# Substitutions in a minibinder against retinol binding protein 1a

A loop phenylalanine stands out at this site on retinol binding protein 1a, beside a helix bearing aliphatic side chains, a lysine and a tyrosine. The binder is a 69-residue helical protein.

Target sequence: MSPVDMNGYWKMTSNENFDEYMEALDVNVVIRKIASYLILDKEIVQNGDHLYIKTLTTFRNYDMEFDVGKEFEEDLVGVDDRKCMTTVNWEEDKLVCVQKGEKEGRGWTQWVKGDELHVEMRVCGVVCKQVFKRQVFD

Starting binder sequence: GYSREEVEEFRRKLAEMERAAEEMERERGDATELYLIYDNARRIFEEGGSAELFRKIYRLFYEMVEEKR

All structures and binding effects described here are computed, not measured. Each candidate is made from the current lead, initially the starting binder, and compared with it. Substitutions always refer to the binder.

## 1. E33Q/L36Y

Carrying E33Q/L36Y, the modelled complex appears less stable than the starting one. In binder helix 2, Glu33 and Leu36 originally rest against target Val30, with Leu36 also meeting Ile31. The candidate cannot be placed reliably; tyrosine's bulk or the lost charge could be responsible.

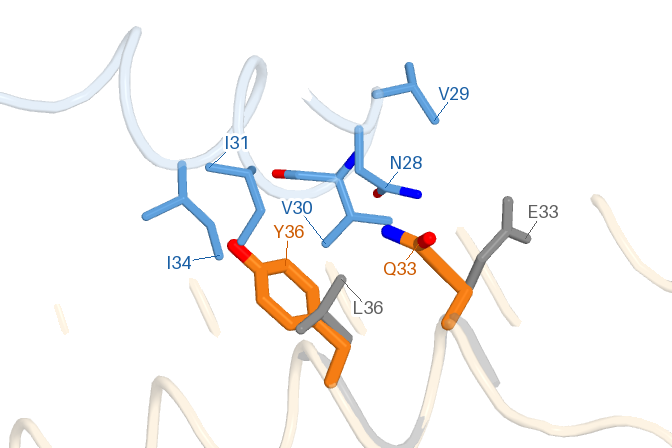
L36Y/E33Q laid onto the earlier pose, with old side chains gray, new ones orange and target residues, including Val30 and Ile31, blue. The close-ups each come from a single predicted structure, whose polar contacts are dashed; the text follows the consensus of the predictions, so the two can differ.

## 2. N40F

Predicted affinity improves with N40F. Asn40 in binder helix 2 touches only target Ile34, whereas phenylalanine also reaches Leu38, Thr58 and Phe59. The ring probably buries nonpolar surface between the target's helix and loop. Elsewhere, binder Ile57 gains target Tyr37 and binder Leu53 loses target Leu38. This candidate becomes the current lead.

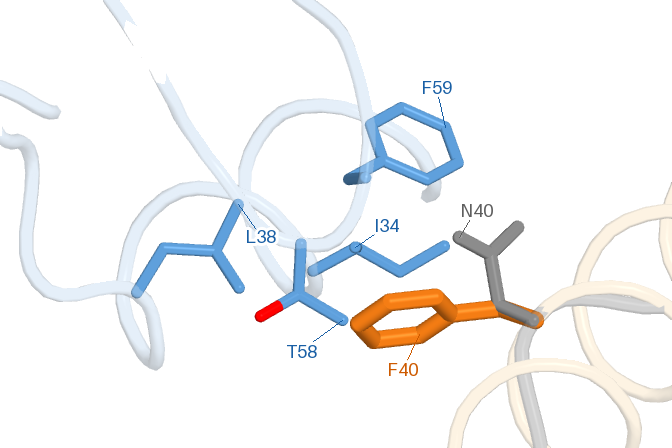
N40F near target Ile34, Leu38, Thr58 and Phe59, with the old binder laid onto the new pose.

## 3. D39N/F40L/R42K/M64L

D39N/F40L/R42K/M64L yields a far looser predicted binder. In the current lead, Asp39 and Arg42 make no lasting target contact, while Met64 in helix 3 touches target Val30. No dependable complex emerges. Losing the Phe40 ring is a plausible cause, though not an isolated one.

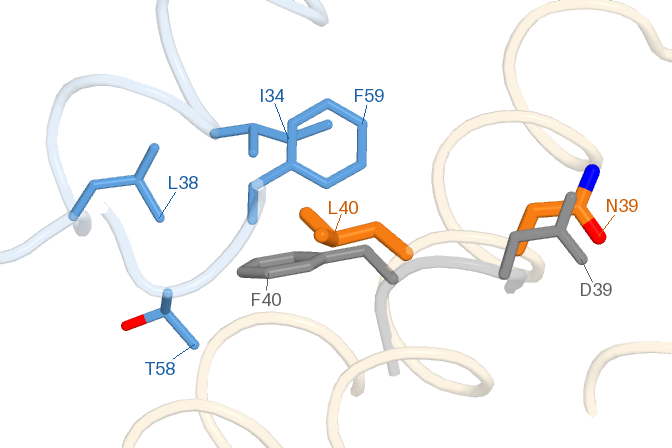
F40L/D39N with target Ile34, Leu38, Thr58 and Phe59.

## 4. E52D

For the E52D candidate, computed binding strength stays about the same. This helix 3 side chain shortens but keeps its charge, and neither form steadily engages the target. The substitution is not kept.

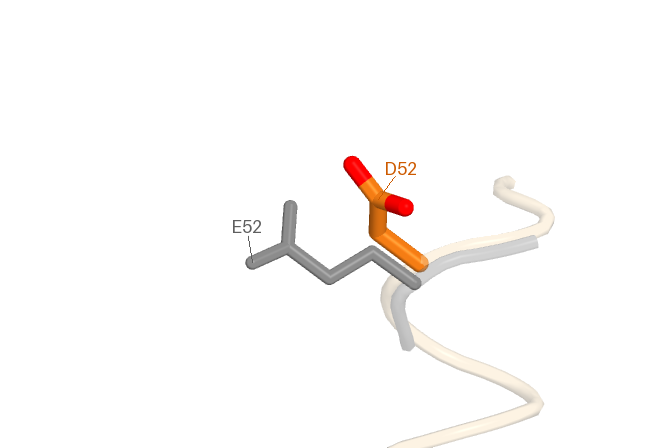
E52D, with no target residue close enough to draw.

## 5. E33G/F40D/R43K/E67H

E33G/F40D/R43K/E67H is predicted to strongly disfavor binding. In the current lead, Arg43 hydrogen-bonds to the backbone of target Phe59, and Glu67 forms a salt bridge with target Lys33. The candidate has no trustworthy placement. Aspartate at position 40 would bring charge into a nonpolar patch, and glycine may weaken helix 2.

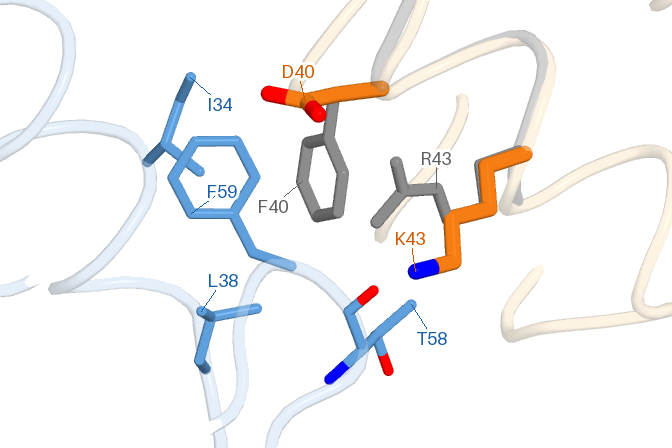
F40D/R43K laid onto the earlier pose near target Ile34, Leu38, Thr58 and Phe59.

## 6. E33M/I37L/R43V/K56A

With E33M/I37L/R43V/K56A, the modelled complex appears far less stable. Beforehand, binder Glu33 and Ile37 meet target Val30, and binder Lys56 lies against target Tyr37. The pose becomes uncertain although Phe40 remains, suggesting that the ring alone is insufficient. Valine also cannot supply the side-chain hydrogen bond of binder Arg43.

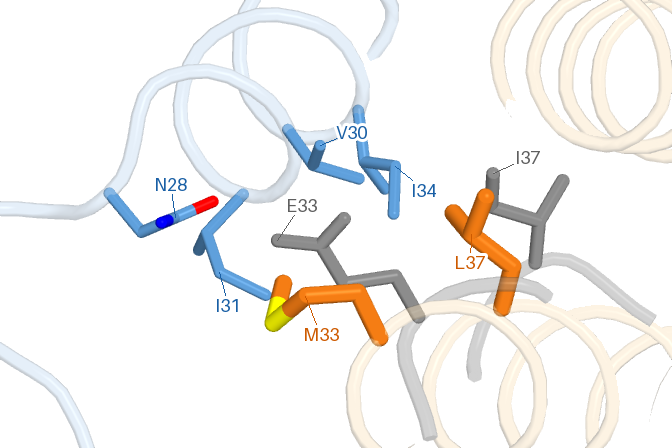
E33M/I37L with target Asn28, Val30, Ile31 and Ile34.

## 7. M24I/I57L

Expected affinity is greatly improved by M24I/I57L. Position 24 in helix 1 has no steady target contact, while position 57 in helix 3 meets target Tyr37 before and after. Binder Glu67 loses its salt bridge to target Lys33. Leucine may fit the tyrosine better, but the contacts do not explain the gain. Both substitutions carry forward.

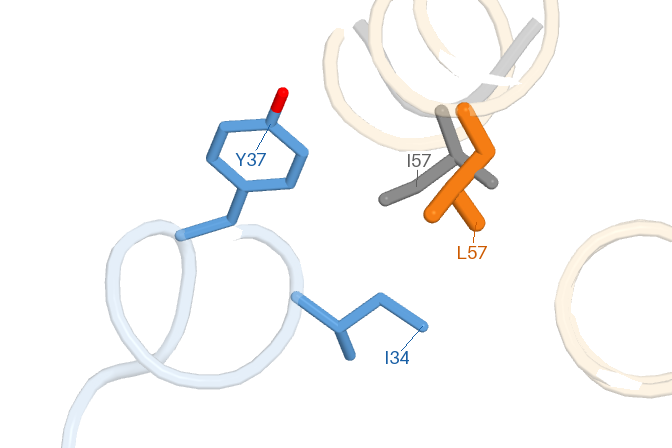
I57L with target Ile34 and Tyr37.

## 8. E25K/E52D

E25K/E52D gives a binder predicted to be about as tight as the current lead. Neither position engages the target, which may explain why the charge reversal in helix 1 is tolerated. Binder Phe40 loses touch with target Leu38 at no evident cost. The current lead stands.

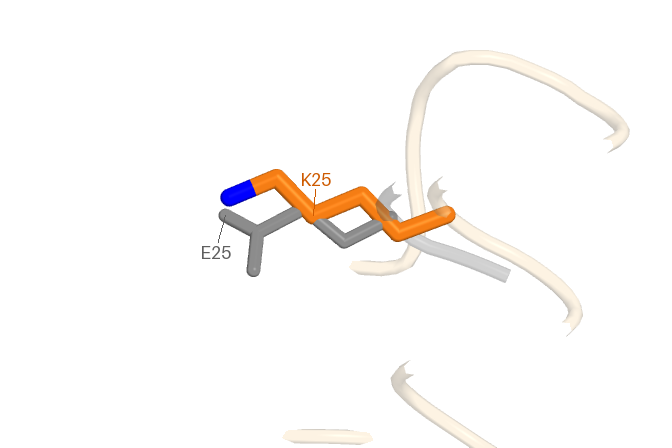
E25K, with no target residue within drawing range.

## 9. K13E/E46R/S50D/M64L

For K13E/E46R/S50D/M64L, computed binding strength grows. Binder Leu64 sits against target Val30, as methionine did. Positions 13 (helix 1), 46 (helix 2) and 50 (a loop) change charge without steadily touching the target. The contacts leave the gain unexplained, and all four substitutions enter the current lead together.

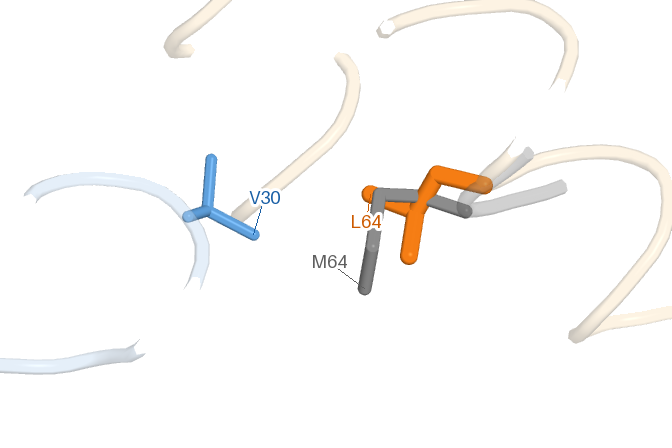
M64L with target Val30.

## 10. I37K/F40A

I37K/F40A in helix 2 is expected to weigh heavily against binding. Binder Ile37 and Phe40 previously cover target Val30 and the patch around Ile34, respectively; now no reliable pose forms. Alanine would leave the patch largely uncovered, and lysine would put charge beside a valine.

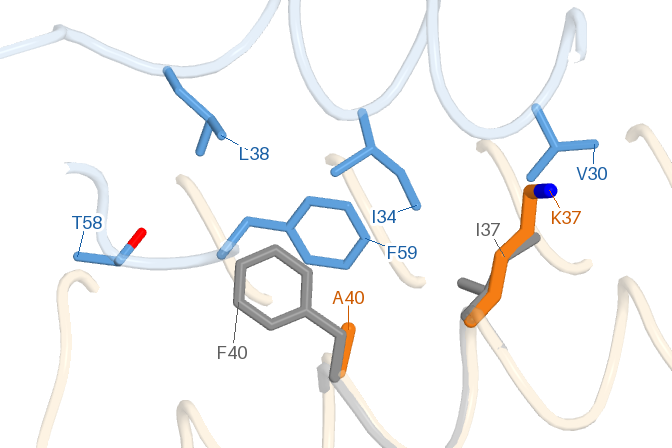
F40A/I37K laid onto the earlier pose near target Val30, Ile34 and Phe59.

## 11. I37M/F40D/R43A/L60D

Carrying I37M/F40D/R43A/L60D, the predicted complex is far less stable. In the current lead, Arg43 hydrogen-bonds to the target backbone at Thr58 and Phe59, and Leu60 leans on target Lys33. The candidate's position is unresolved, plausibly because it removes that donor and replaces two hydrophobic side chains with short acids.

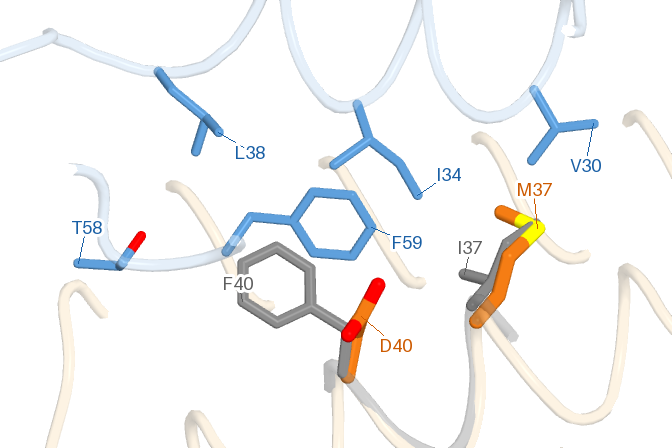
F40D/I37M laid onto the earlier pose near target Val30, Ile34 and Phe59.

## 12. L53S

Predicted affinity is severely compromised by L53S. Leu53 in binder helix 3 nestles against target Tyr37 and Leu38, and serine alone is enough to leave no convincing pose. A small polar side chain probably cannot cover these large, mostly nonpolar neighbors.

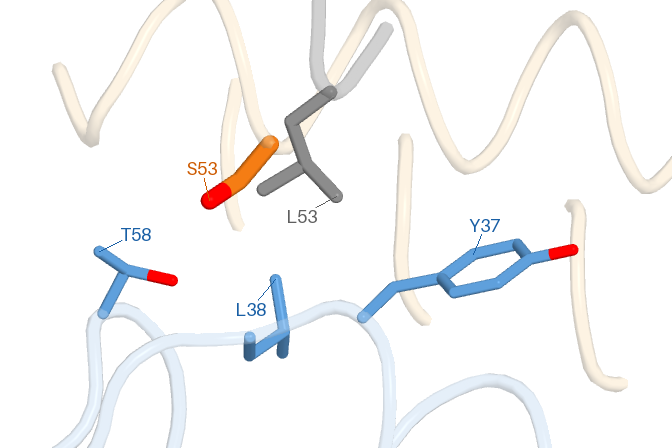
L53S with target Tyr37, Leu38 and Thr58.

## 13. L60A

L60A produces a binder modelled as far looser than the current lead. Alanine in helix 3 keeps leucine's contact with target Lys33 and adds Tyr37, so the contacts alone do not explain the loss. Leucine may bury more of the lysine's hydrocarbon stem than a methyl group can.

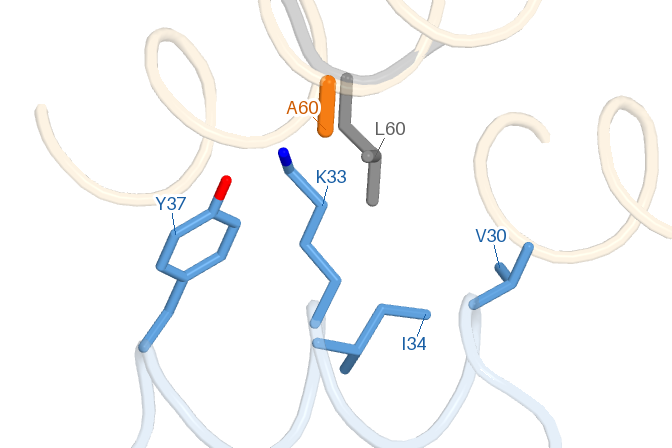
L60A with target Val30, Lys33, Ile34 and Tyr37.

## 14. E33D/R43M/L57A/L60V

For E33D/R43M/L57A/L60V, predicted binding strength shrinks sharply. In the current lead, Glu33 hydrogen-bonds to target Asn28 and Arg43 to the target loop, while Leu57 and Leu60 meet target Tyr37 and Lys33. No credible arrangement remains. Shorter side chains and the lost arginine donor may all contribute.

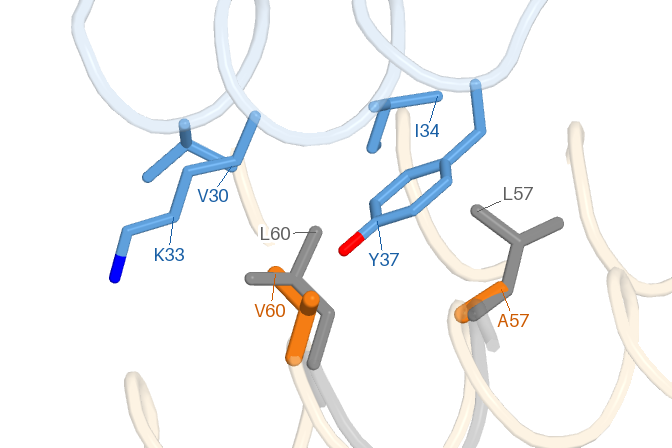
L60V/L57A with target Val30, Lys33, Ile34 and Tyr37.

## 15. I24M/F45V/E52D/K68L

I24M/F45V/E52D/K68L has a roughly neutral influence on predicted binding and is not kept. These positions, spread over all three helices, lack steady target contacts before and after. The tolerated return of Met24 hints that I57L drives the gain in candidate 7, although the accompanying substitutions prevent a clean attribution.

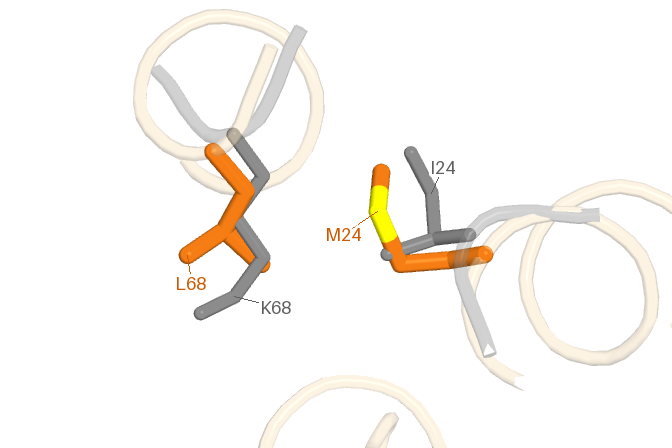
I24M/K68L, with no target residue near enough to show.

## 16. I37V/F40S/R43L/L53N

With I37V/F40S/R43L/L53N, the computed complex appears much less stable. Binder Val37 meets target Ile34 instead of Val30, and binder Ser40 only grazes target Ile34 and Phe59. Binder Leu43 touches the target loop without arginine's hydrogen bonds, while binder Asn53 keeps target Leu38 but loses Tyr37.

Binder Glu33 also loses its hydrogen bond to target Asn28, and binder Leu57 parts from target Tyr37, suggesting that the whole interface loosens.

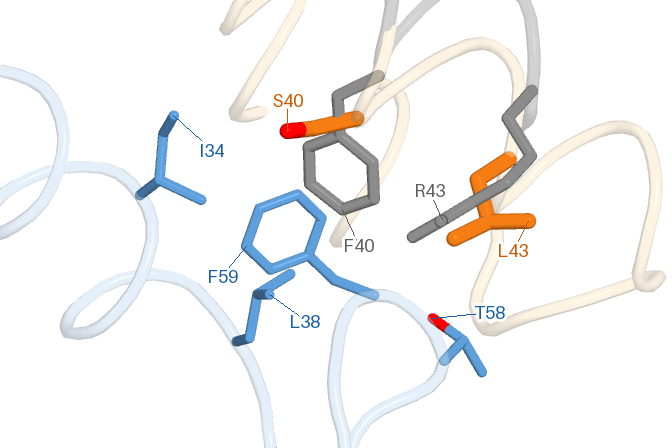
F40S/R43L with target Ile34, Leu38, Thr58 and Phe59.

## 17. R28K

Expected affinity is essentially unaltered by R28K. This helix 1 position stays positively charged and makes no steady target contact in either form. The current lead is retained.

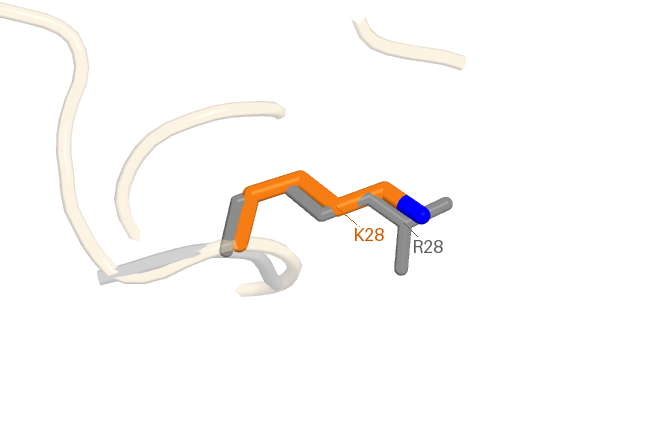
R28K, with no target residue close enough to draw.

## What the predictions favor

The best design is candidate 9, which carries K13E/M24I/N40F/E46R/S50D/I57L/M64L. Its interface is modelled with confidence, and its predicted binding is far better than that of the starting binder.

Final binder sequence: GYSREEVEEFRRELAEMERAAEEIERERGDATELYLIYDFARRIFREGGDAELFRKLYRLFYELVEEKR

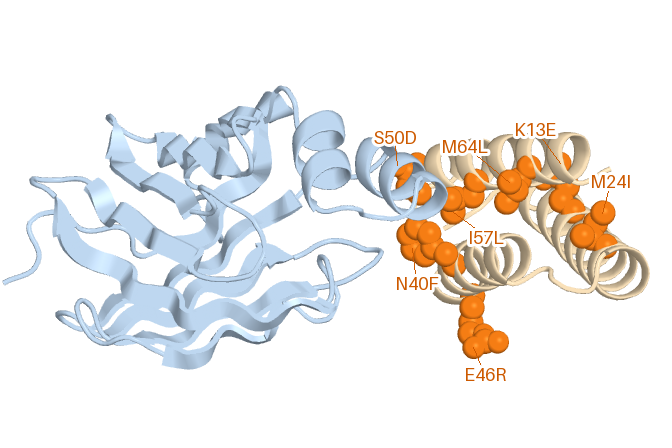
The final complex, with the target pale blue, the binder pale orange and side chains that differ from the start as orange spheres.

The predictions favor a hydrophobic face across binder helices 2 and 3. Single substitutions give the clearest support for phenylalanine at 40, spanning target Ile34, Leu38, Thr58 and Phe59; leucine at 53, against target Tyr37 and Leu38; and leucine at 60, against target Lys33.

Evidence for the other positions comes only from combined substitutions. It favors binder Leu57 against target Tyr37, binder Leu36 against target Ile31 and Phe59, and aliphatic side chains at binder positions 37 and 64 around target Val30. Polar contacts complete the face: binder Glu33 hydrogen-bonds to target Asn28, and binder Arg43 to the target backbone at Thr58 and Phe59.

The changes to avoid are those that shrink the central hydrophobic side chains or make them polar or charged. Candidates altered only at positions without target contacts leave predicted binding about the same.